# Shaping a nanobody against a Eubacteriales metallopeptidase

The site on this metallopeptidase family protein from Eubacteriales mixes hydrophobic side chains with charged ones, mostly on helices. A binder must cover the greasy surface without burying charges that have no partner. All structures and effects described here are computed predictions, and none has been confirmed by experiment.

Target: MMPDIDTFTAWTDEACERLPEIFFRDLNLGVVVSEDLKISPDAIDDDLFILGQYERSAMGKAIYIYYGSFMKMYSDYTDNEIKDMIYHVLKHEFTHHMEGLANFRDLEVEDEIQLARYKEMKKNDHK

Starting nanobody: EVQLVESGGGLVQAGGSLRLSCVASGINISDSIMAWYRQPPGNERDWVATIFGDLEYAADSVKGRFTVSRDNAKNTLYLQMNSLEPEDTATYYCWDFFNDIWGQGTLVTVSS

The predicted pose of the binder on its target:
Amino acid sequence: MMPDIDTFTAWTDEACERLPEIFFRDLNLGVVVSEDLKISPDAIDDDLFILGQYERSAMGKAIYIYYGSFMKMYSDYTDNEIKDMIYHVLKHEFTHHMEGLANFRDLEVEDEIQLARYKEMKKNDHK
Amino acid sequence: EVQLVESGGGLVQAGGSLRLSCVASGINISDSIMAWYRQPPGNERDWVATIFGDLEYAADSVKGRFTVSRDNAKNTLYLQMNSLEPEDTATYYCWDFFNDIWGQGTLVTVSS
């Protein structure tokens, strides 16, 4: 049975509790669960969904977790499998945040380099 | 198969020093977010220190006494522990963030 958004939010909070305190430094807007189903702008057939997103703006830094995208992709999964995927997605987005904390200088150039490096690591993780 | 193997724990007098090692296989630690945690007897695991690239952060309770470092050629993470106190007694674990892999732990006992 698919969780409602309040249950999903509680699971997201539980997953956040597993991360070191330092990961939340300067994340002033926090981790936000959104109802949205979010399709990647890189989707060819509208079948590539965004599960989470790290966002930097003038207002601050946030990580969004998209409940709609999760329900679309994982409707047939068990509760524990969905919880594991929430944790995996949070770790992915926190990698971007940690890259920012590690660098005092030109973050946009470093972000591009680290994203390419991270994508290569993810490809190897799927073999 | 990713594996992390800690070593270097033991019995040490208060005020003493130890260096823990964590040898990694199946990953390249230079590309990873790595951390040390510790679990005091009968308690939950507590974060100790994190390393990623040139970024090093340590928990306030050990800041100035513990230093995390790595040797990329040996694929080995280190924790240098100085000015040890009885409160530092714990099993120390290394952790690979991406794969969520823990080592077996190494016991550090600090006696007064």

Numbering runs sequentially along each chain, not by an antibody scheme. Changes always belong to the binder, and the residues they contact belong to the target. Each candidate is built from and compared with the current lead, initially the starting nanobody.

## Candidate 1

D31Y alters a CDR1 residue with no lasting target contact, while F97M, F98I and N99R alter CDR3. F97 lies against target L19, F23 and K91, F98 meets T95, both hydrogen-bond to K91 through the backbone, and N99 grazes K91.

The combination is predicted to impair binding. No reliable pose emerges, so the loss of both aromatic rings is only a possible cause.

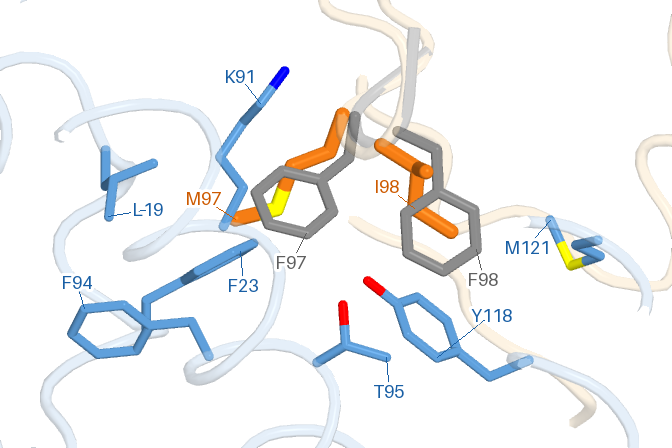
F97M and F98I overlaid on the earlier pose near L19, F23, K91 and T95, with old side chains gray, new ones orange and target residues blue. Here and below, any dashes link polar atoms that lie close in one sampled model; the text goes by what most predictions agree on, which may be fewer bonds.

## Candidate 2

D31E accompanies I33L, F52Q and D100W. Binder I33 touches target F23 and M98, F52 in CDR2 covers M98 and E99, and D100 in CDR3 forms a salt bridge with R18.

Predicted affinity decreases sharply, and the complex is uncertain. Giving up both a ring and a charge pair may be costly.

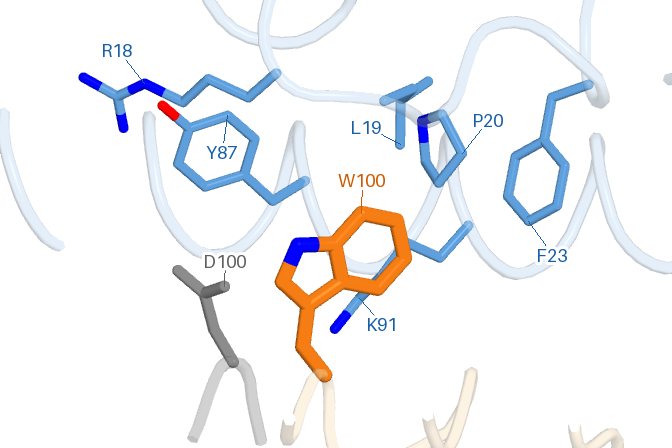
D100W near target R18, Y87 and K91.

## Candidate 3

Y57F removes the hydroxyl from a CDR2 ring resting on target I22 and R25. F97L replaces the ring against L19, F23 and K91.

Predicted binding is weaker, with no dependable placement. Both changes look conservative, but leucine may fill the space poorly, or the hydroxyl may matter.

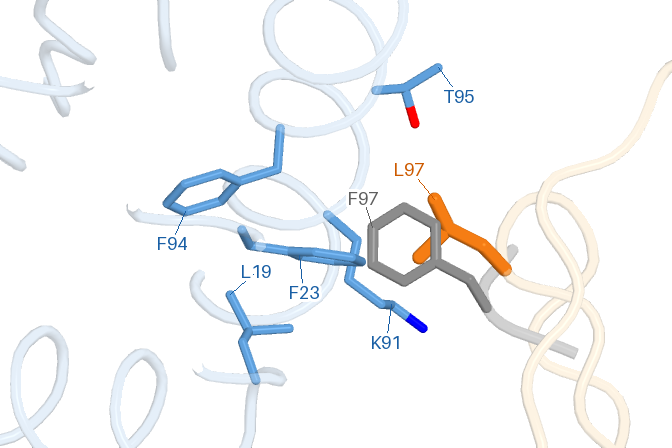
F97L beside target L19, F23 and K91.

## Candidate 4

I33V, Y57H and F98L shrink three side chains, which respectively meet target F23 and M98, I22 and R25, and T95.

Together they are predicted to be deleterious. Reduced hydrophobic coverage is a plausible reason, though the pose is too uncertain to show it.

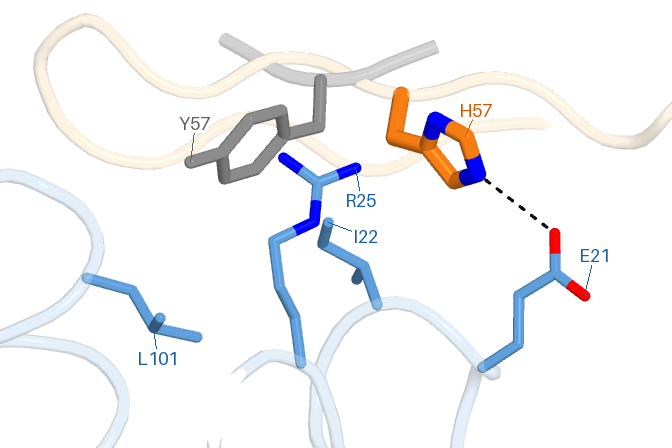
Y57H near target I22 and R25.

## Candidate 5

T50I, D54S and L55F all fall in CDR2. T50 brushes target I22, D54 has no persistent partner, and L55 touches L101 and A102.

This set is predicted to improve binding, and all three changes enter the current lead. I50 reaches P20, I22 and F23, F55 adds M98, and S54 skims A102 and F104. Framework residue W47 gains a hydrogen bond to target E21, while F97 loses its own to K91. Fuller coverage of the hydrophobic patch probably contributes.

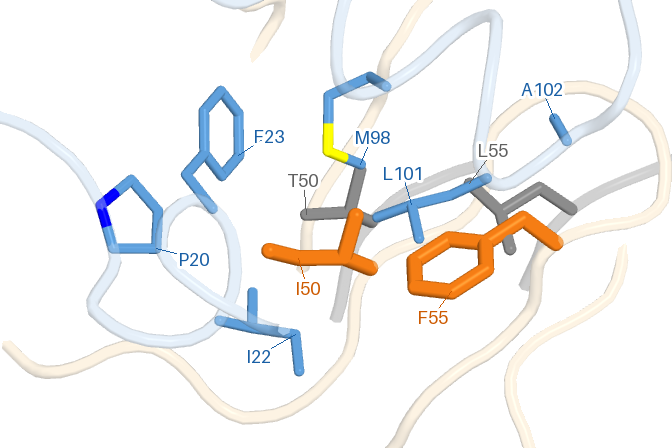
T50I and L55F against target P20, I22, F23, M98, L101 and A102.

## Candidate 6

F52Q replaces a ring now contacting target M98, E99, A102 and F104. D100G removes the carboxylate paired with R18.

The pair is predicted to be very harmful, and no credible pose remains. These two positions also changed together in candidate 2, so their costs cannot be separated.

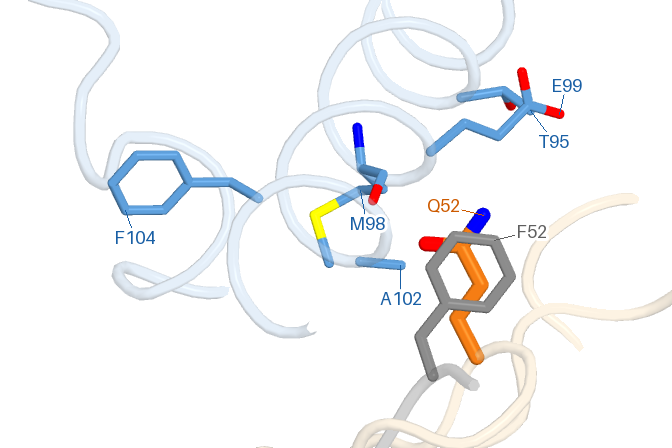
F52Q near target M98, E99, A102 and F104.

## Candidate 7

G53L adds a side chain where glycine only grazes target F104. F55L restores leucine in place of the ring on M98, L101 and A102.

Predicted affinity increases, and both changes are kept. L53 rests on A102, L55 meets L101, A102 and R105, and S54 hydrogen-bonds to the backbone of A102. Although I50 loses I22 and F52 loses A102, the loop may now fit this helix more closely.

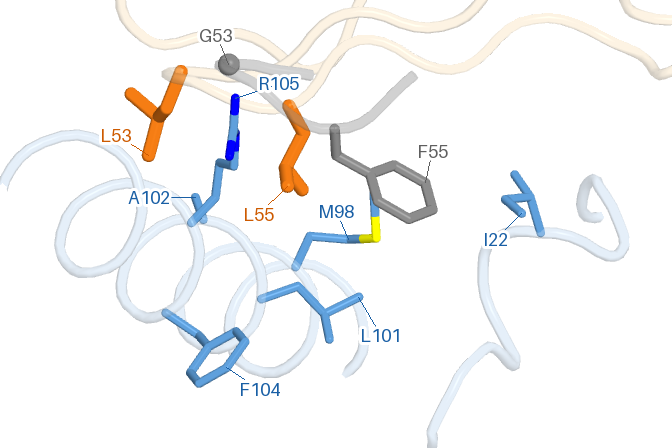
G53L and F55L around target L101, A102, F104 and R105.

## Candidate 8

N28T and D31N alter CDR1 residues without lasting contacts. Y57E replaces a ring touching target I22, and F98W enlarges one that lies against K91 and hydrogen-bonds to it through the backbone.

Predicted binding is stronger, so all four join the current lead. E57 keeps I22 and forms a salt bridge with R25, while W98 spreads across H88, K91 and H92, retaining the hydrogen bond. The charge pair and broader ring are likely contributors, since T28 and N31 still lack partners.

Elsewhere, I50 trades P20 for I22, L55 loses L101, and W47 loses its hydrogen bond. Binder K63 also comes near the like-charged R25.

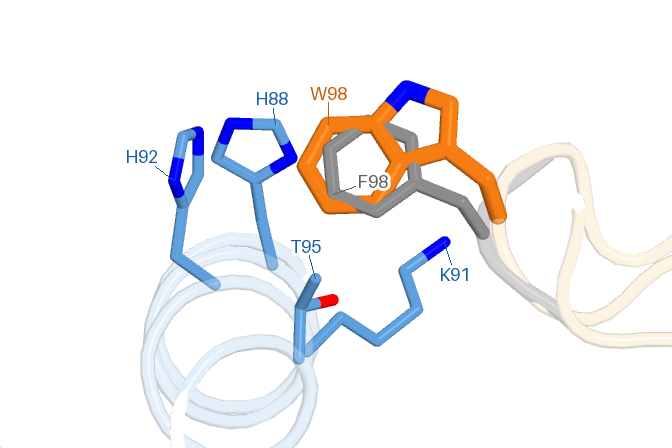
F98W beside target H88, K91 and H92.

## Candidate 9

I33M, L55F and F97M exchange one hydrophobic residue for another. I33 touches target F23 and M98, L55 touches A102, and F97 spans L19, F23 and K91.

The changes are predicted to impair binding severely. M33 keeps its partners and F55 adds I22, M98 and L101, whereas M97 loses L19 despite gaining a backbone hydrogen bond to K91. F55 belonged to an earlier lead, so suspicion falls more on the flexible methionines.

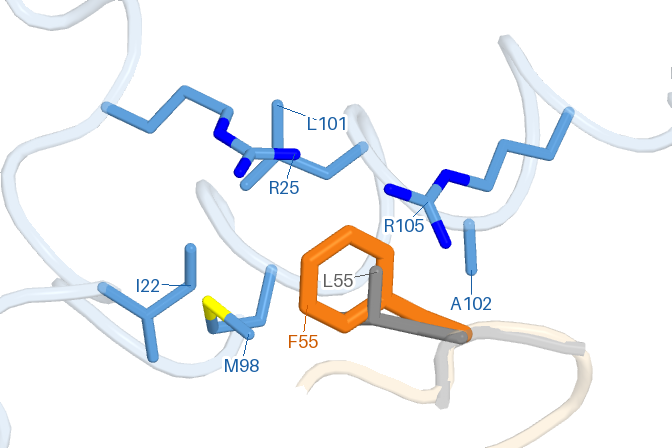
L55F near target I22, M98, L101 and A102, with the old binder overlaid on the new pose.

## Candidate 10

S54N alters a serine now hydrogen-bonded to target D106 and the A102 backbone. F97L and W98Q remove the CDR3 rings covering L19, F23, H88, K91 and H92.

Predicted affinity falls steeply. N54 touches A102 without either hydrogen bond, L97 loses L19, and Q98 merely brushes T95. A backbone hydrogen bond from L97 to K91 apparently cannot make up for these losses.

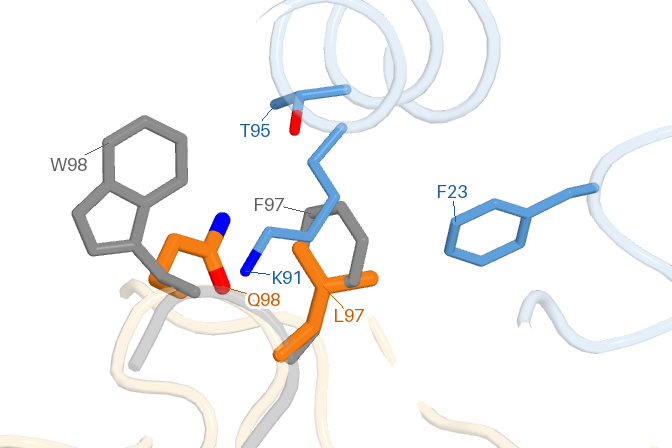
F97L and W98Q near target F23, K91 and T95, with the old binder superimposed on the new pose.

## Candidate 11

L55S, E57D and W98Y each reduce a side chain. L55 contacts target A102, E57 meets I22 and R25, and W98 covers H88, K91 and H92.

Predicted binding is much weaker. S55 still reaches A102, but D57 keeps only the salt bridge and Y98 only the backbone hydrogen bond. S54 also loses D106. Preserving polar links seems insufficient when the surrounding packing goes.

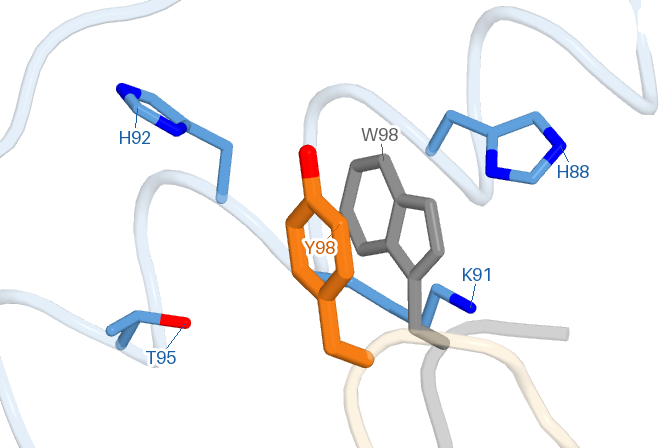
W98Y by target H88, K91 and H92.

## Candidate 12

F52Y adds a hydroxyl to the ring on target M98 and E99. F97R puts a positive charge where phenylalanine meets L19, F23 and K91.

This pair is predicted to be strongly deleterious, and the binder has no trustworthy placement. Arginine would plausibly suit neither the hydrophobic neighbors nor the lysine.

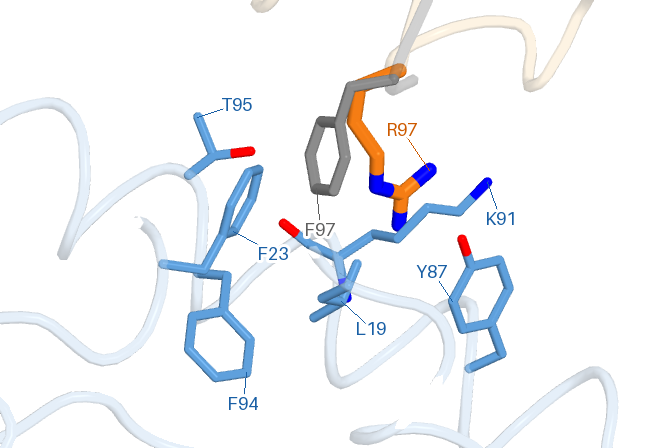
F97R overlaid on the earlier pose near target L19, F23 and K91.

## Candidate 13

I33N makes the side chain on target F23 and M98 polar, and L55V shortens the one on A102.

A large decrease in affinity is predicted. V55 keeps A102 and adds M98, but N33 holds no lasting contact. F52 shifts from E99 toward F23 and T95, and F97 loses L19, suggesting that I33 helps organize the hydrophobic center.

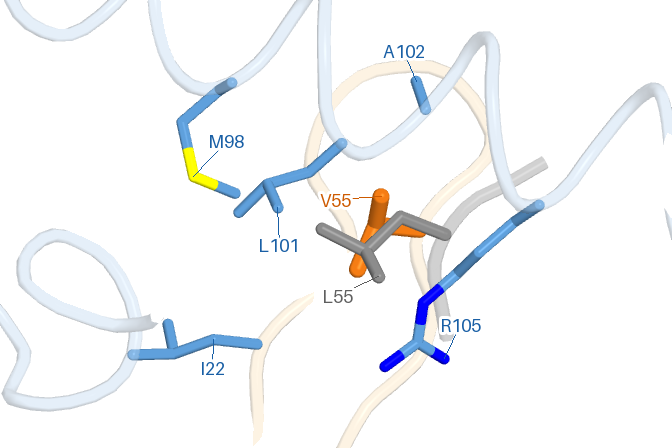
L55V near target M98 and A102.

## Candidate 14

I50N and L53K replace hydrophobic residues, the first on target I22 and F23, the second on A102. D100E lengthens the partner of R18.

The set is predicted to be very harmful. E100 keeps R18 and adds a salt bridge to K91 and a hydrogen bond to Y87, while K53 still touches A102. However, N50 only skims I22 and M98, and S54 loses its bond to A102. The CDR2 losses may outweigh the new polar contacts.

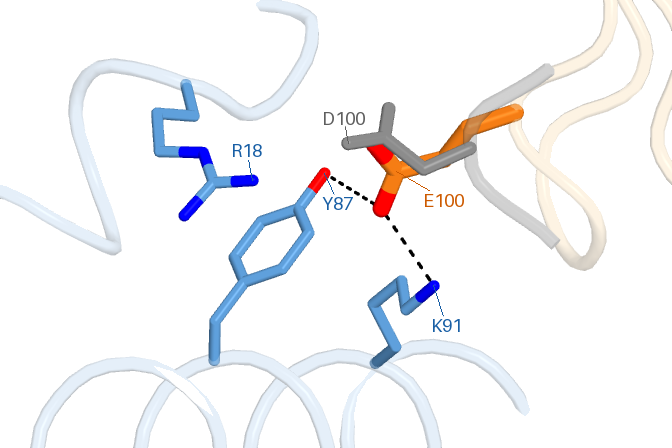
D100E among target R18, Y87 and K91.

## Candidate 15

I50T restores threonine against target I22 and F23, E57F removes the charge paired with R25, and W98E replaces the ring over H88, K91 and H92.

Predicted binding is far weaker. T50 makes only glancing contacts, F57 rests on I22 and R25 without a salt bridge, and E98 retains just the backbone hydrogen bond. An acid near K91 appears a poor substitute for a broad ring, though all three changes could contribute.

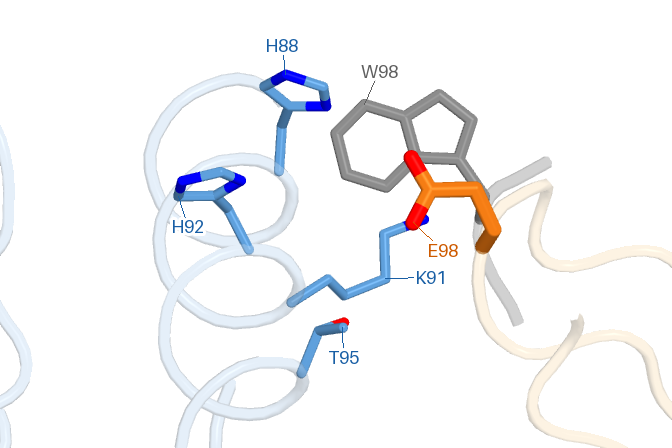
W98E beside target H88, K91 and H92.

## Candidate 16

I33Y and D100F install rings at the contact with target F23 and M98 and at the R18 salt bridge.

They are predicted to impair binding greatly, leaving the pose unresolved. Tyrosine may crowd the hydrophobic center, and phenylalanine cannot balance arginine's charge.

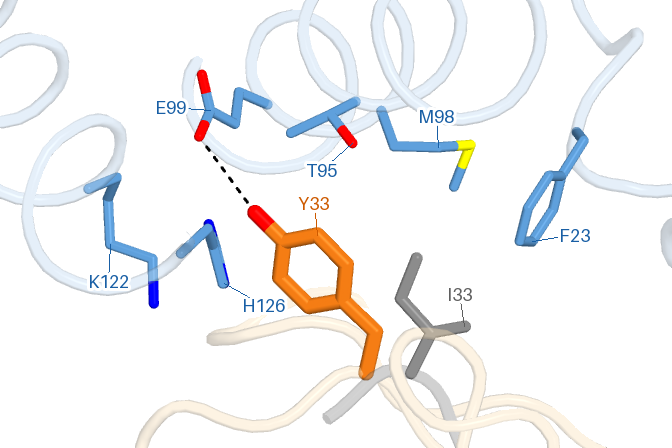
I33Y near target F23 and M98.

## Candidate 17

F52Y and F97L alter the rings on target M98 and E99 and on L19, F23 and K91. E57F and D100Y remove the acids paired with R25 and R18.

Predicted affinity decreases markedly, and no convincing complex forms. Losing both salt bridges is one possible explanation.

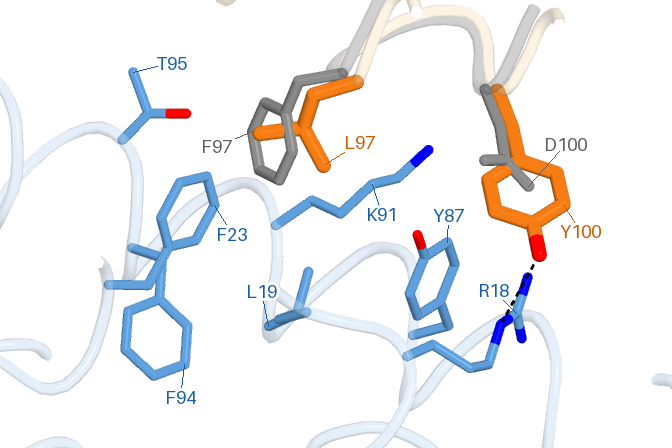
F97L and D100Y near target R18, L19, F23 and K91.

## Candidate 18

I50Y, F52W and S54K enlarge the CDR2 residues facing target I22 and F23, M98 and E99, and A102 and D106, respectively. W95Y shrinks the CDR3 ring on P20.

The combination is predicted to be highly deleterious. CDR2 may be overcrowded, but the arrangement is too uncertain to tell.

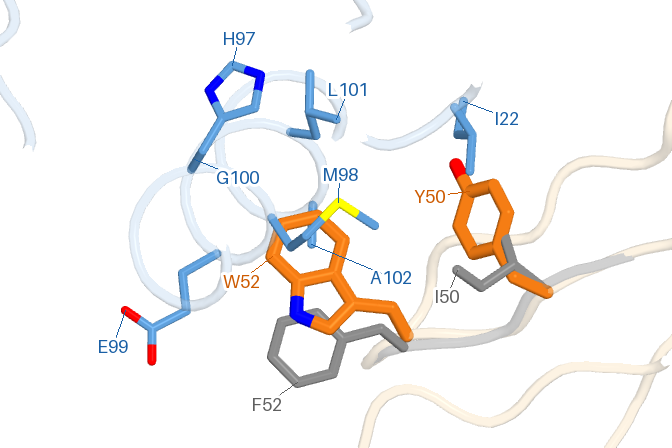
I50Y and F52W overlaid on the earlier pose near target I22, M98 and E99.

## What this target wants from a binder

Candidate 8 is the best design, with a confidently modelled interface and much stronger predicted binding than the start. It carries N28T, D31N, T50I, G53L, D54S, Y57E and F98W.

Final sequence: EVQLVESGGGLVQAGGSLRLSCVASGITISNSIMAWYRQPPGNERDWVAIIFLSLEEAADSVKGRFTVSRDNAKNTLYLQMNSLEPEDTATYYCWDFWNDIWGQGTLVTVSS

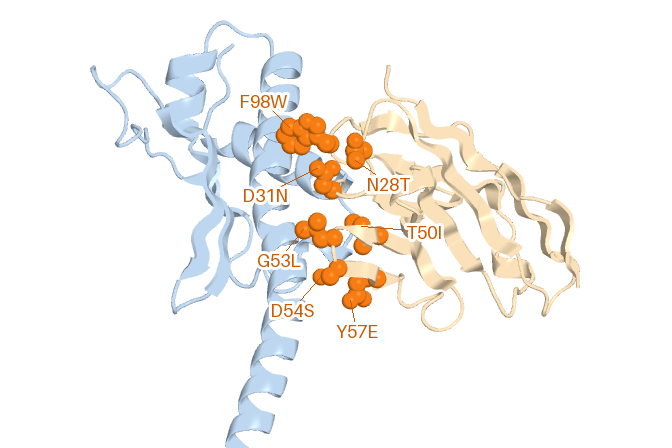
The final complex, with the target pale blue, the binder pale orange and side chains that differ from the start as orange spheres.

Because changes always come in groups, the preference at any one position is an inference. The predictions favor a hydrophobic center, with binder I33, I50, F52 and F97 covering target L19, I22, F23 and M98, and W47 and W95 on P20. Beside it, they favor leucines at 53 and 55 against A102, and a broad tryptophan at 98 across H88, K91 and H92.

At the edges, they favor matched polar groups: binder S54 for target D106 and the A102 backbone, E57 for R25, and D100 for R18. They argue against polar or oversized residues in the center, replacing F52 or F97, shrinking W98, and removing either acid. Extra contacts elsewhere are not predicted to rescue a design that gives up this fit.